User: The target is a putative restriction endonuclease domain-containing protein from Cyanobacteriota, possibly just one domain of it.

Target sequence: MTTTELRLWTVDEYHRMIEADILTTEDRVELLEGQIIQMSPQQPPHAATTQRTFNYLNHLLVGIAFLRMQLPITLYPNSEPEPDIAVVRIKSREYIDGHPTADDIFLLIEVADRTLNSDRTSKARIYAQARIAEYWIVDVNARQIYVLREPGEETYQQEIILDGNAKLSLLAFPEIEVEVSQMFL

Starting minibinder, 65 residues: MTPYEQLRASFAAFLREQGVSFEESASLMAALESLVDPDDPEGYEPMLESMKQLARRVAFRGARR

Co-folded model of the target and the binder:
Amino acid sequence: MTTTELRLWTVDEYHRMIEADILTTEDRVELLEGQIIQMSPQQPPHAATTQRTFNYLNHLLVGIAFLRMQLPITLYPNSEPEPDIAVVRIKSREYIDGHPTADDIFLLIEVADRTLNSDRTSKARIYAQARIAEYWIVDVNARQIYVLREPGEETYQQEIILDGNAKLSLLAFPEIEVEVSQMFL
Amino acid sequence: MTPYEQLRASFAAFLREQGVSFEESASLMAALESLVDPDDPEGYEPMLESMKQLARRVAFRGARR
């Protein structure tokens, strides 16, 4: 491992690499805090939980919010992650002109099968520093969710852990009841 | 050589060592030239190390094809 200081890539530089075919669709990467990071392969429990959670929330939020599954969001200046689920504002052009940015985002969800530690640490830091109001981690193995709110300078200032029988609402949509059990098989 | 010429030469040599194709090397050299600030030599070493990491990824992808 090198100890040499690295130049952190900006989102604009990252986009230029894609436009120049230096990064291609075959690369399966994210930009995280200025570094280009390889995404982990998905295993069946992760994939199934992601799909189930997406279908459930998409049904509940039809006409109210736009849901995206494993698509980029742009968090200036140095991150463009691909969260498992993003709940974003409905826009007439459906983000054809650019990925959602922080002001577009109501909720980010990461489904954690083997990535719980990084989802609770580095991803939480990235999302909190971007001022994303609400972040959920769906823990496949423990069958519970971490609900993170009140973004601070390094991470979220509020964390609630909910399991099987719990219900909650998104901060943005307090009238819509979400049942934690519906996210798990 | 000037510090900028040394930067370019070092990266070009690294691309050859990694076995990056001529076409991909041209793209990576053009990216280096467009991204580096020639008036900020303090940025050269961090830029070189970050470009090397990117080149290793490109070389790894090419080996898998």
């Amino acid at each position: 491992m090198t100890t040499t200081e690295l130049r952190l890539w900006t989102v604009d530089e990252y986009h230029r690499m894609i436009e120049a075919d230096i990064l291609t669709t075959e690369d399966r990467v994210e930009l995280l805090e200025g570094q280009i990071i390889q995404m982990s392969p998905q295993q069946p429990p992760h994939a199934a939980t992601t799909q189930r959670t997406f279908n459930y929330l998409n049904h509940l939020l039809v006409g109210i919010a736009f849901l995206r599954m494993q698509l980029p969001i742009t968090l200036y200046p140095n991150s463009e992650p691909e969260p498992d689920i993003a709940v974003v504002r409905i826009k007439s052009r459906e983000y054809i002109d650019g990925h959602p940015t922080a002001d577009d985002i109501f909720l980010l969800i990461e489904v954690a099968d083997r990535t719980l530690n990084s989802d609770r640490t580095s991803k939480a830091r990235i999302y909190a520093q971007a001022r994303i109001a609400e972040y959920w981690i769906v823990d496949v193995n423990a069958r519970q969710i971490y609900v993170l709110r009140e973004p601070g300078e390094e991470t979220y200032q509020q964390e609630i852990i909910l399991d099987g029988n719990a219900k909650l609402s998104l901060l943005a949509f307090p009238e819509i009841e979400v049942e934690v059990s519906q996210m798990f098989l | 050589m000037t510090p900028y010429e040394q930067l370019r030469a070092s990266f070009a040599a690294f691309l050859r060592e990694q076995g990056v194709s001529f076409e991909e090397s041209a793209s990576l050299m053009a990216a280096l030239e467009s991204l580096v600030d020639p008036d900020d030599p303090e940025g050269y070493e961090p830029m070189l190390e970050s470009m090397k990491q990117l080149a290793r990824r490109v070389a790894f992808r090419g080996a898998r094809r």

What is the site like?

Expert: It combines target loop residues, including Glu5 to Arg7, Trp9, Asp21, Ile22 and Asp27, with a helix bearing Glu13, Arg16 and Met17, and strand residues such as Val29 and Gln38. All structures and mutation effects here are inferred from computational predictions, not measured.

User: How should the R16K/P46E candidate rank against the starting design?

Expert: About level in predicted binding, so the start remains the running best. Binder position 16, in helix 1, has no stable target contact with either side chain. Pro46, in helix 3, rests against target Glu5, Leu6 and Arg7 and forms a backbone hydrogen bond with Arg7. Glutamate loses that bond and the Leu6 contact and puts like charge near Glu5, so the contacts don't explain the tie.

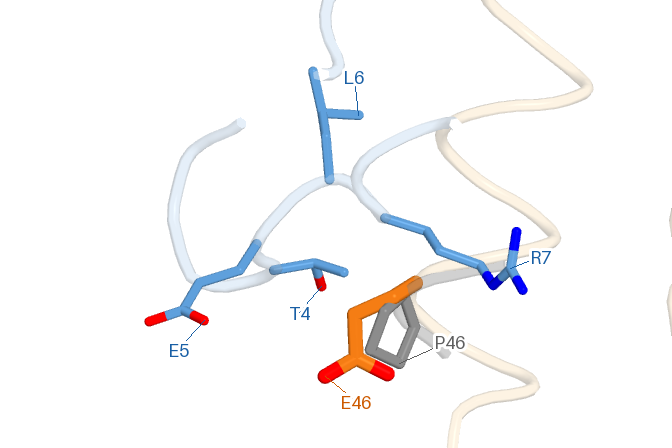
P46E beside target Glu5, Leu6 and Arg7, with the old side chain gray, the new one orange and target residues blue. These views use one predicted model apiece and draw its polar contacts as dashes; the text follows the consensus of the predictions, so the two can differ.

User: If I introduce L35K, does binding go down?

Expert: Yes, it is predicted to drop. Leu35, in binder helix 2, lies against target Trp9 and Glu13, and the lysine variant cannot be placed reliably. A charged tip is probably a poor substitute for leucine's nonpolar surface beside the tryptophan ring.

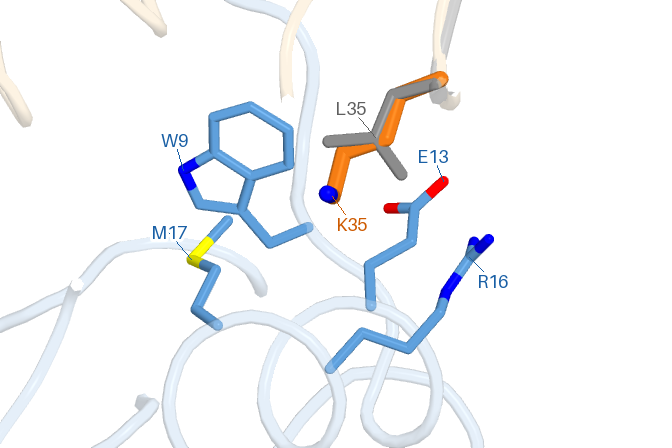
L35K laid onto the earlier design's pose, near target Trp9, Glu13, Arg16 and Met17.

User: Predict the outcome of R61H on complex formation.

Expert: Complex formation is predicted to be disfavored. Arg61, in binder helix 3, hydrogen-bonds to the backbone of target Ile22 and forms a salt bridge with Asp27. The variant's binding geometry is uncertain, but histidine, shorter and mostly neutral, seems unlikely to do both jobs.

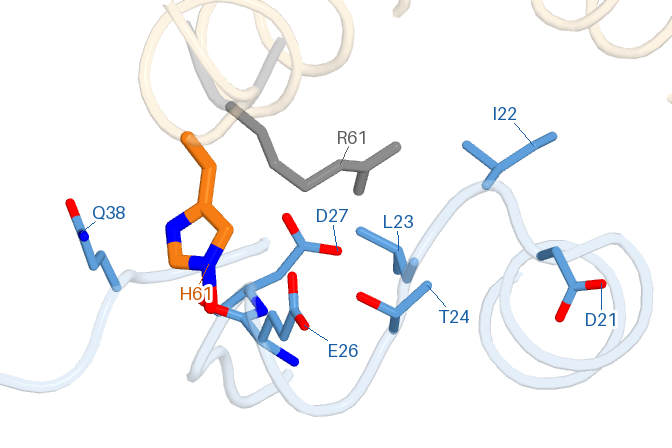
R61H with target Ile22, Glu26 and Asp27.

User: How would you describe the impact of E49W on binding?

Expert: Negative, according to the prediction. Glu49, in binder helix 3, touches target Thr4, and with tryptophan no dependable arrangement emerges. A large ring may suit this polar spot poorly, though the original contact explains little.

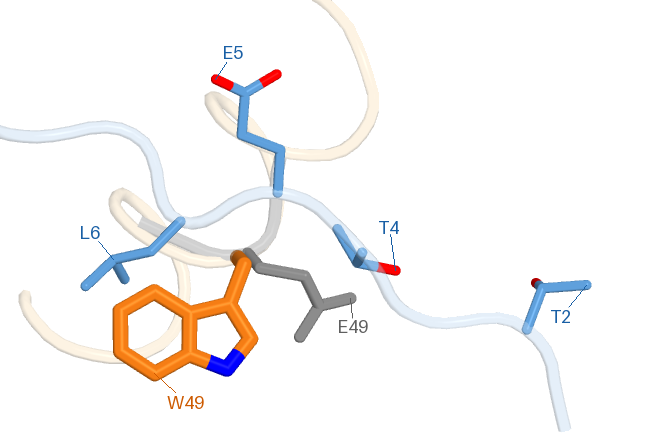
E49W near target Thr2, Thr4, Glu5 and Leu6.

User: Evaluate P46E alone against the running best.

Expert: It probably underperforms, and the modelled complex is too uncertain to read. Losing proline's packing and bringing an acid near target Glu5 could both hurt. Yet the same mutation is tolerated alongside R16K, a difference the contacts leave unexplained.

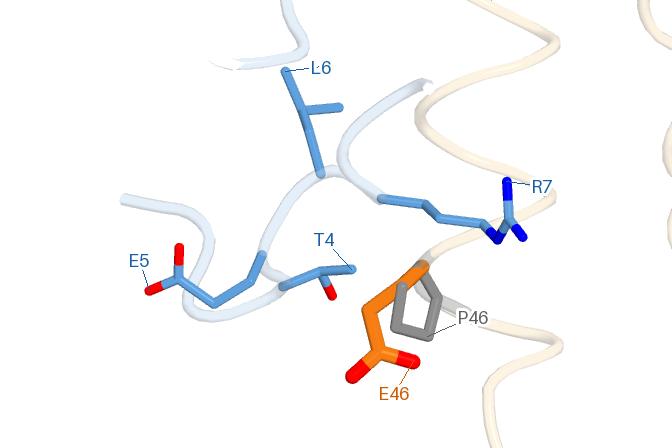
P46E alongside target Thr4, Glu5, Leu6 and Arg7.

User: Where should the M47W candidate rank?

Expert: Below the running best in predicted binding. Met47, in binder helix 3, leans on target Arg7 and Trp9. The variant has no trustworthy placement, so I can only infer that flexible methionine fits here more easily than a rigid indole.

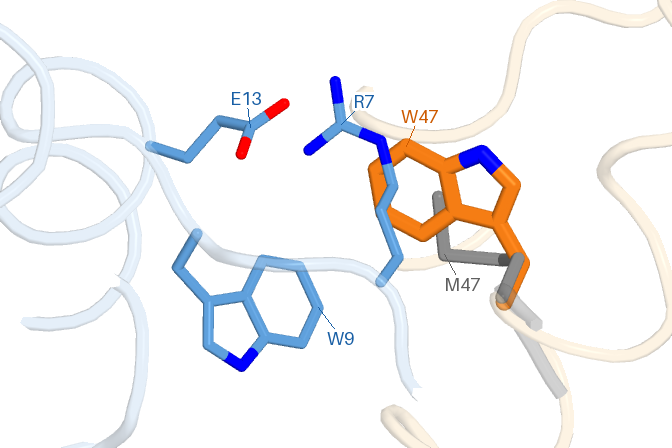
M47W with target Arg7, Trp9 and Glu13.

User: So if I introduce L54W, does binding go down?

Expert: Yes, it is expected to fall. Leu54, in binder helix 3, makes hydrophobic contact with target Met17 and Ile22. Tryptophan is hydrophobic too, but leaves the docking unresolved, which suggests that size and shape matter here.

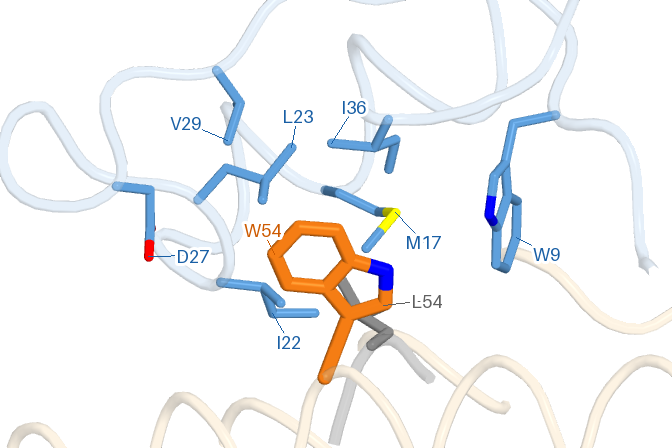
L54W among target Trp9, Met17, Ile22 and Leu23.

User: What do you predict for complex formation with S50Y?

Expert: It is predicted to be disfavored. Ser50, in binder helix 3, hydrogen-bonds to the backbone of target Arg7 and sits against Trp9. The variant's position is unreliable, but tyrosine holds its hydroxyl much farther out and probably cannot reproduce that close approach.

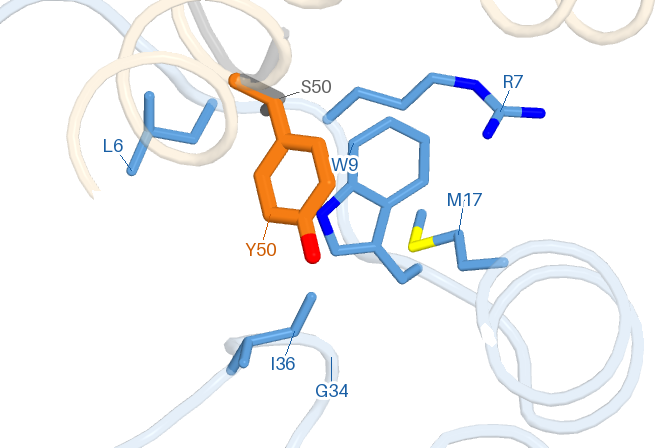
S50Y laid onto the earlier design's pose, beside target Leu6, Arg7 and Trp9.

User: What impact does A31F have on binding?

Expert: Strongly positive in the prediction, and this candidate becomes the running best. Ala31, in binder helix 2, only grazes target Ile22. Phenylalanine reaches target Trp9, Glu13, Arg16, Met17 and Ile22, and binder Ser34 gains a hydrogen bond to target Arg16. The ring seems to fill a largely hydrophobic space that alanine leaves empty.

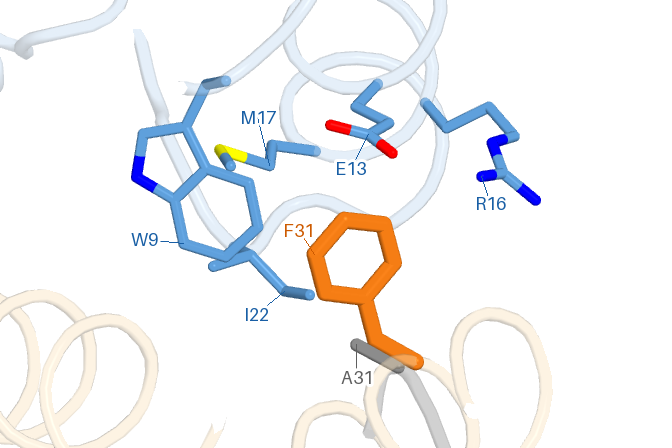
A31F among target Trp9, Glu13, Arg16, Met17 and Ile22.

User: Evaluate F22P/S27K against that running best.

Expert: It is predicted to outperform it, so both helix 2 mutations are carried forward. Binder Ser27 merely brushes target Ala20 and Ile22, whereas lysine lies against Asp21, where its positive charge may help. Binder Pro46 also picks up contact with target Leu6. Binder position 22 makes no lasting contact either way, though proline might influence the helix's shape. Neither mutation can be credited separately.

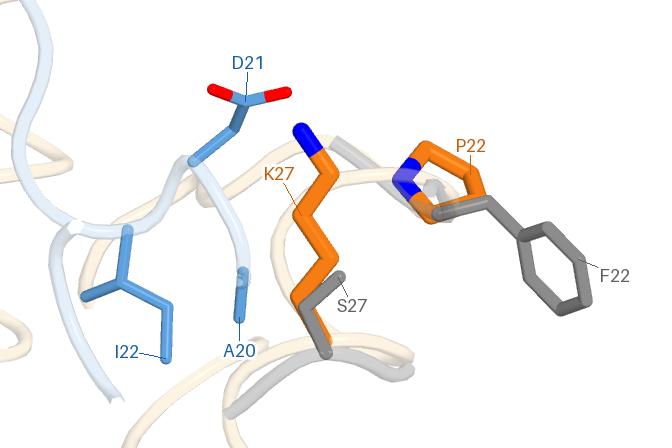
F22P/S27K, with target Ala20, Asp21 and Ile22.

User: How should the S50T candidate be ranked?

Expert: Level with the running best in predicted binding, so serine stays. Threonine, also small and hydroxyl-bearing, keeps the hydrogen bond to the target's Arg7 backbone and the contact with Trp9. Binder Leu54 gains contact with that tryptophan, while Pro46 loses touch with target Leu6 and Arg7.

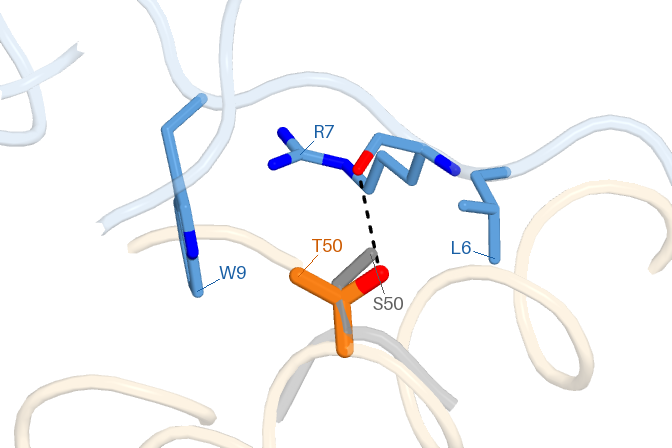
S50T beside target Leu6, Arg7 and Trp9.

User: If I introduce S34E/L54Y, does binding go down?

Expert: Yes, predicted binding drops sharply, with no convincing bound arrangement. The mutations replace the serine that hydrogen-bonds to target Arg16 and the leucine that meets target Met17 and Ile22. Tyrosine may fit badly, as tryptophan seems to, but the glutamate could contribute too.

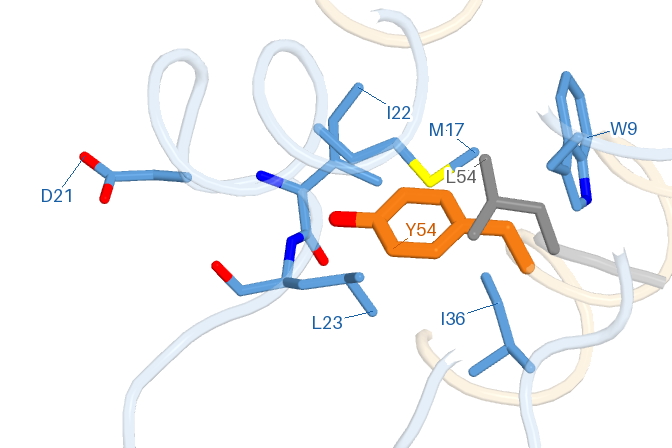
L54Y laid onto the earlier design's pose, near target Trp9, Met17 and Ile22.

User: Predict the outcome of M47W/L54I on complex formation.

Expert: It is predicted to be disfavored. Binder Met47 touches only target Arg7 in the running best, and tryptophan adds Trp9 and Glu13. Binder Ile54 keeps target Met17 but trades Ile22 for Trp9, while binder Pro46 loses target Leu6. Either mutation could be responsible, and added contact evidently need not mean a better fit.

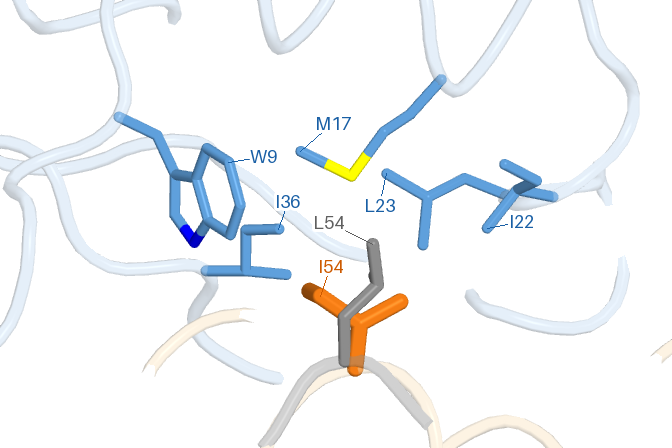
L54I among target Trp9, Met17 and Ile22.

User: How would you describe the impact of K27L/R61P?

Expert: Most likely negative for computed binding. Binder Leu27 only skims target Ala20, Asp21 and Ile22. Proline gives up Arg61's links to target Ile22, Glu26 and Asp27, and binder Arg57 loses its own salt bridge to Asp27. Removing positive charges beside this acidic loop plausibly hurts, and proline may disturb helix 3, but the effects cannot be separated.

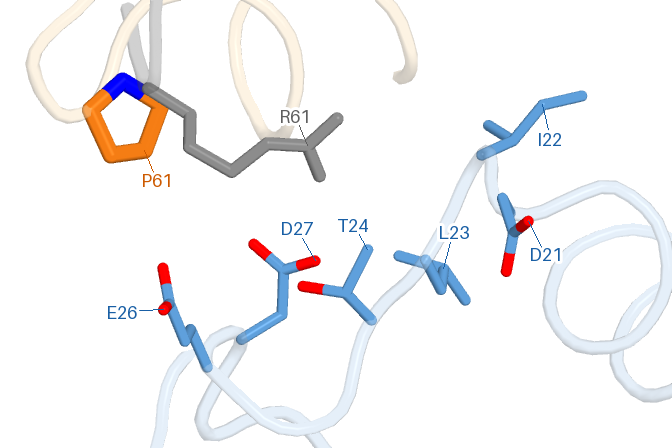
R61P near target Ile22, Glu26 and Asp27.

User: Evaluate how R57F compares with the running best.

Expert: It probably matches it in predicted binding, so arginine stays. Arg57, in binder helix 3, forms a salt bridge with target Asp27, hydrogen-bonds to Gln38 and touches Val29. Phenylalanine instead rests on target Leu23, Asp27 and Val29. Binder Lys27 gains a hydrogen bond to the target's Asp21 backbone and Arg61 adds packing against target Asp27, while Pro46 loses target Leu6 and Arg7. Gains and losses may simply cancel.

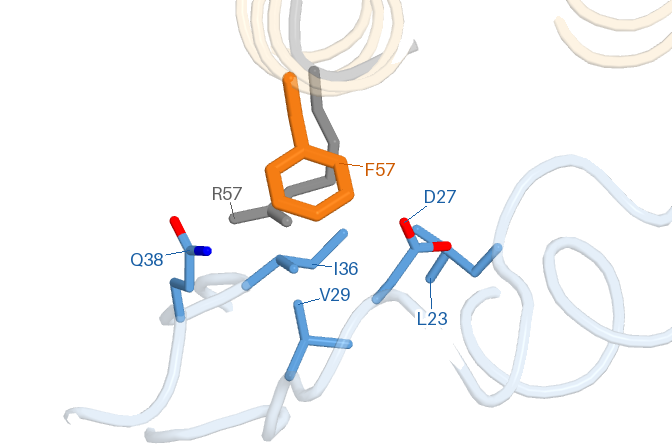
R57F with target Leu23, Asp27, Val29 and Gln38.

User: Where should the S50F candidate rank?

Expert: Far below the running best in the prediction. The ring touches target Leu6, Arg7 and Trp9 but cannot make serine's hydrogen bond to the Arg7 backbone. Binder Pro46 loses target Leu6 and Arg7, and binder Glu49 loses target Thr4. Together with the tyrosine and threonine results, this suggests a need for a small side chain with a hydroxyl.

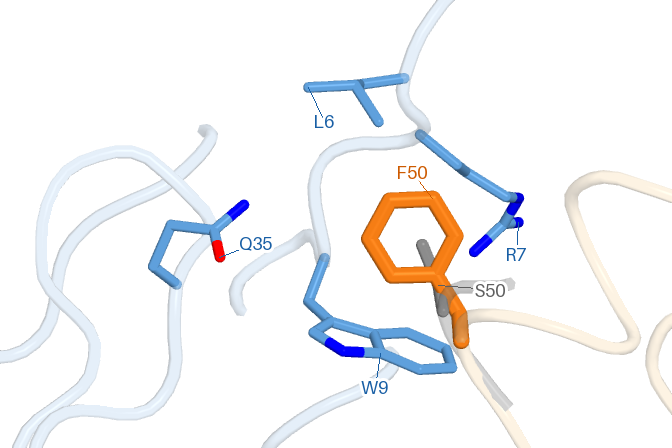
S50F beside target Leu6, Arg7, Trp9 and Gln35.

User: So if I introduce F60E, does binding go down?

Expert: No, it is predicted to go up, making this the running best. Neither side chain at binder position 60, in helix 3, contacts the target consistently, and binder Pro46 loses target Leu6 and Arg7, so contacts don't account for the gain. Glutamate may just suit a position away from the interface better.

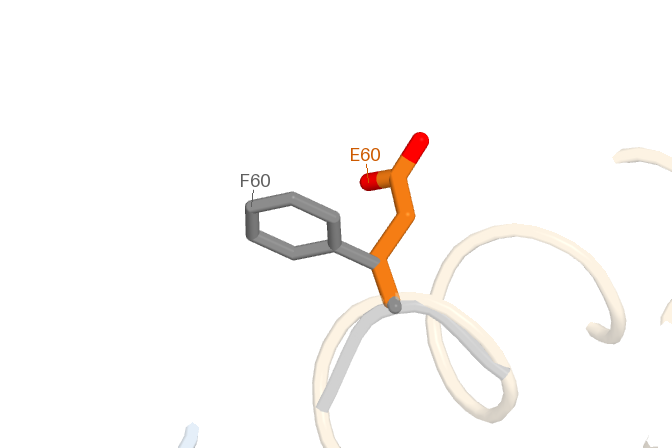
F60E, with no target residue close enough to be drawn.

User: Which design ranks best overall?

Expert: The one carrying F22P/S27K/A31F/F60E. It is predicted to bind far better than the start, with a confidently modelled interface.

Its sequence: MTPYEQLRASFAAFLREQGVSPEESAKLMAFLESLVDPDDPEGYEPMLESMKQLARRVAERGARR

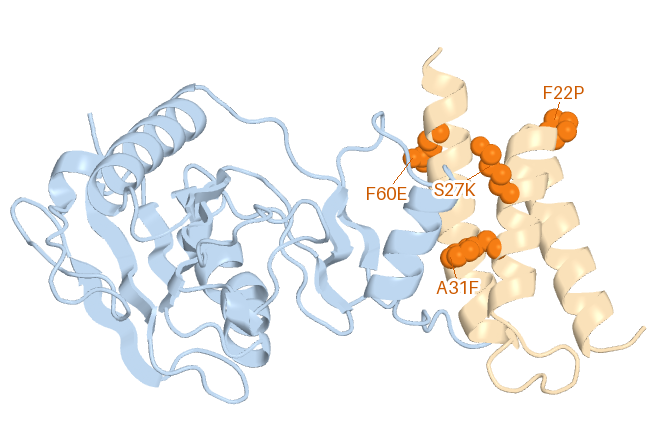
The whole final complex, with the target pale blue, the binder pale orange and the F22P/S27K/A31F/F60E side chains as orange spheres.

User: What does this target want from a binder?

Expert: The predictions favor a hydrophobic center over target Trp9, Met17 and Ile22. The binder supplies it with an aromatic Phe31, surrounded by Leu28, Leu35, Met51 and Leu54. Beside that, they favor serine or threonine at binder position 50 to hydrogen-bond to the target's Arg7 backbone, with binder Met47 resting on that arginine.

Around the edge, they favor binder Ser34 bonding to target Arg16, and long, positive side chains facing the acidic loop: Arg61 for target Asp27 and the Ile22 backbone, and possibly Lys27 for target Asp21. Binder position 57 accepts arginine or phenylalanine, and position 60 does better with glutamate than phenylalanine.

They argue against aromatic rings at binder position 50, tryptophan at 47, 49 or 54, lysine at 35, shortening Arg61 and, less clearly, glutamate at 46. Extra bulk appears to pay where there is room to fill, and usually costs where a side chain already fits closely.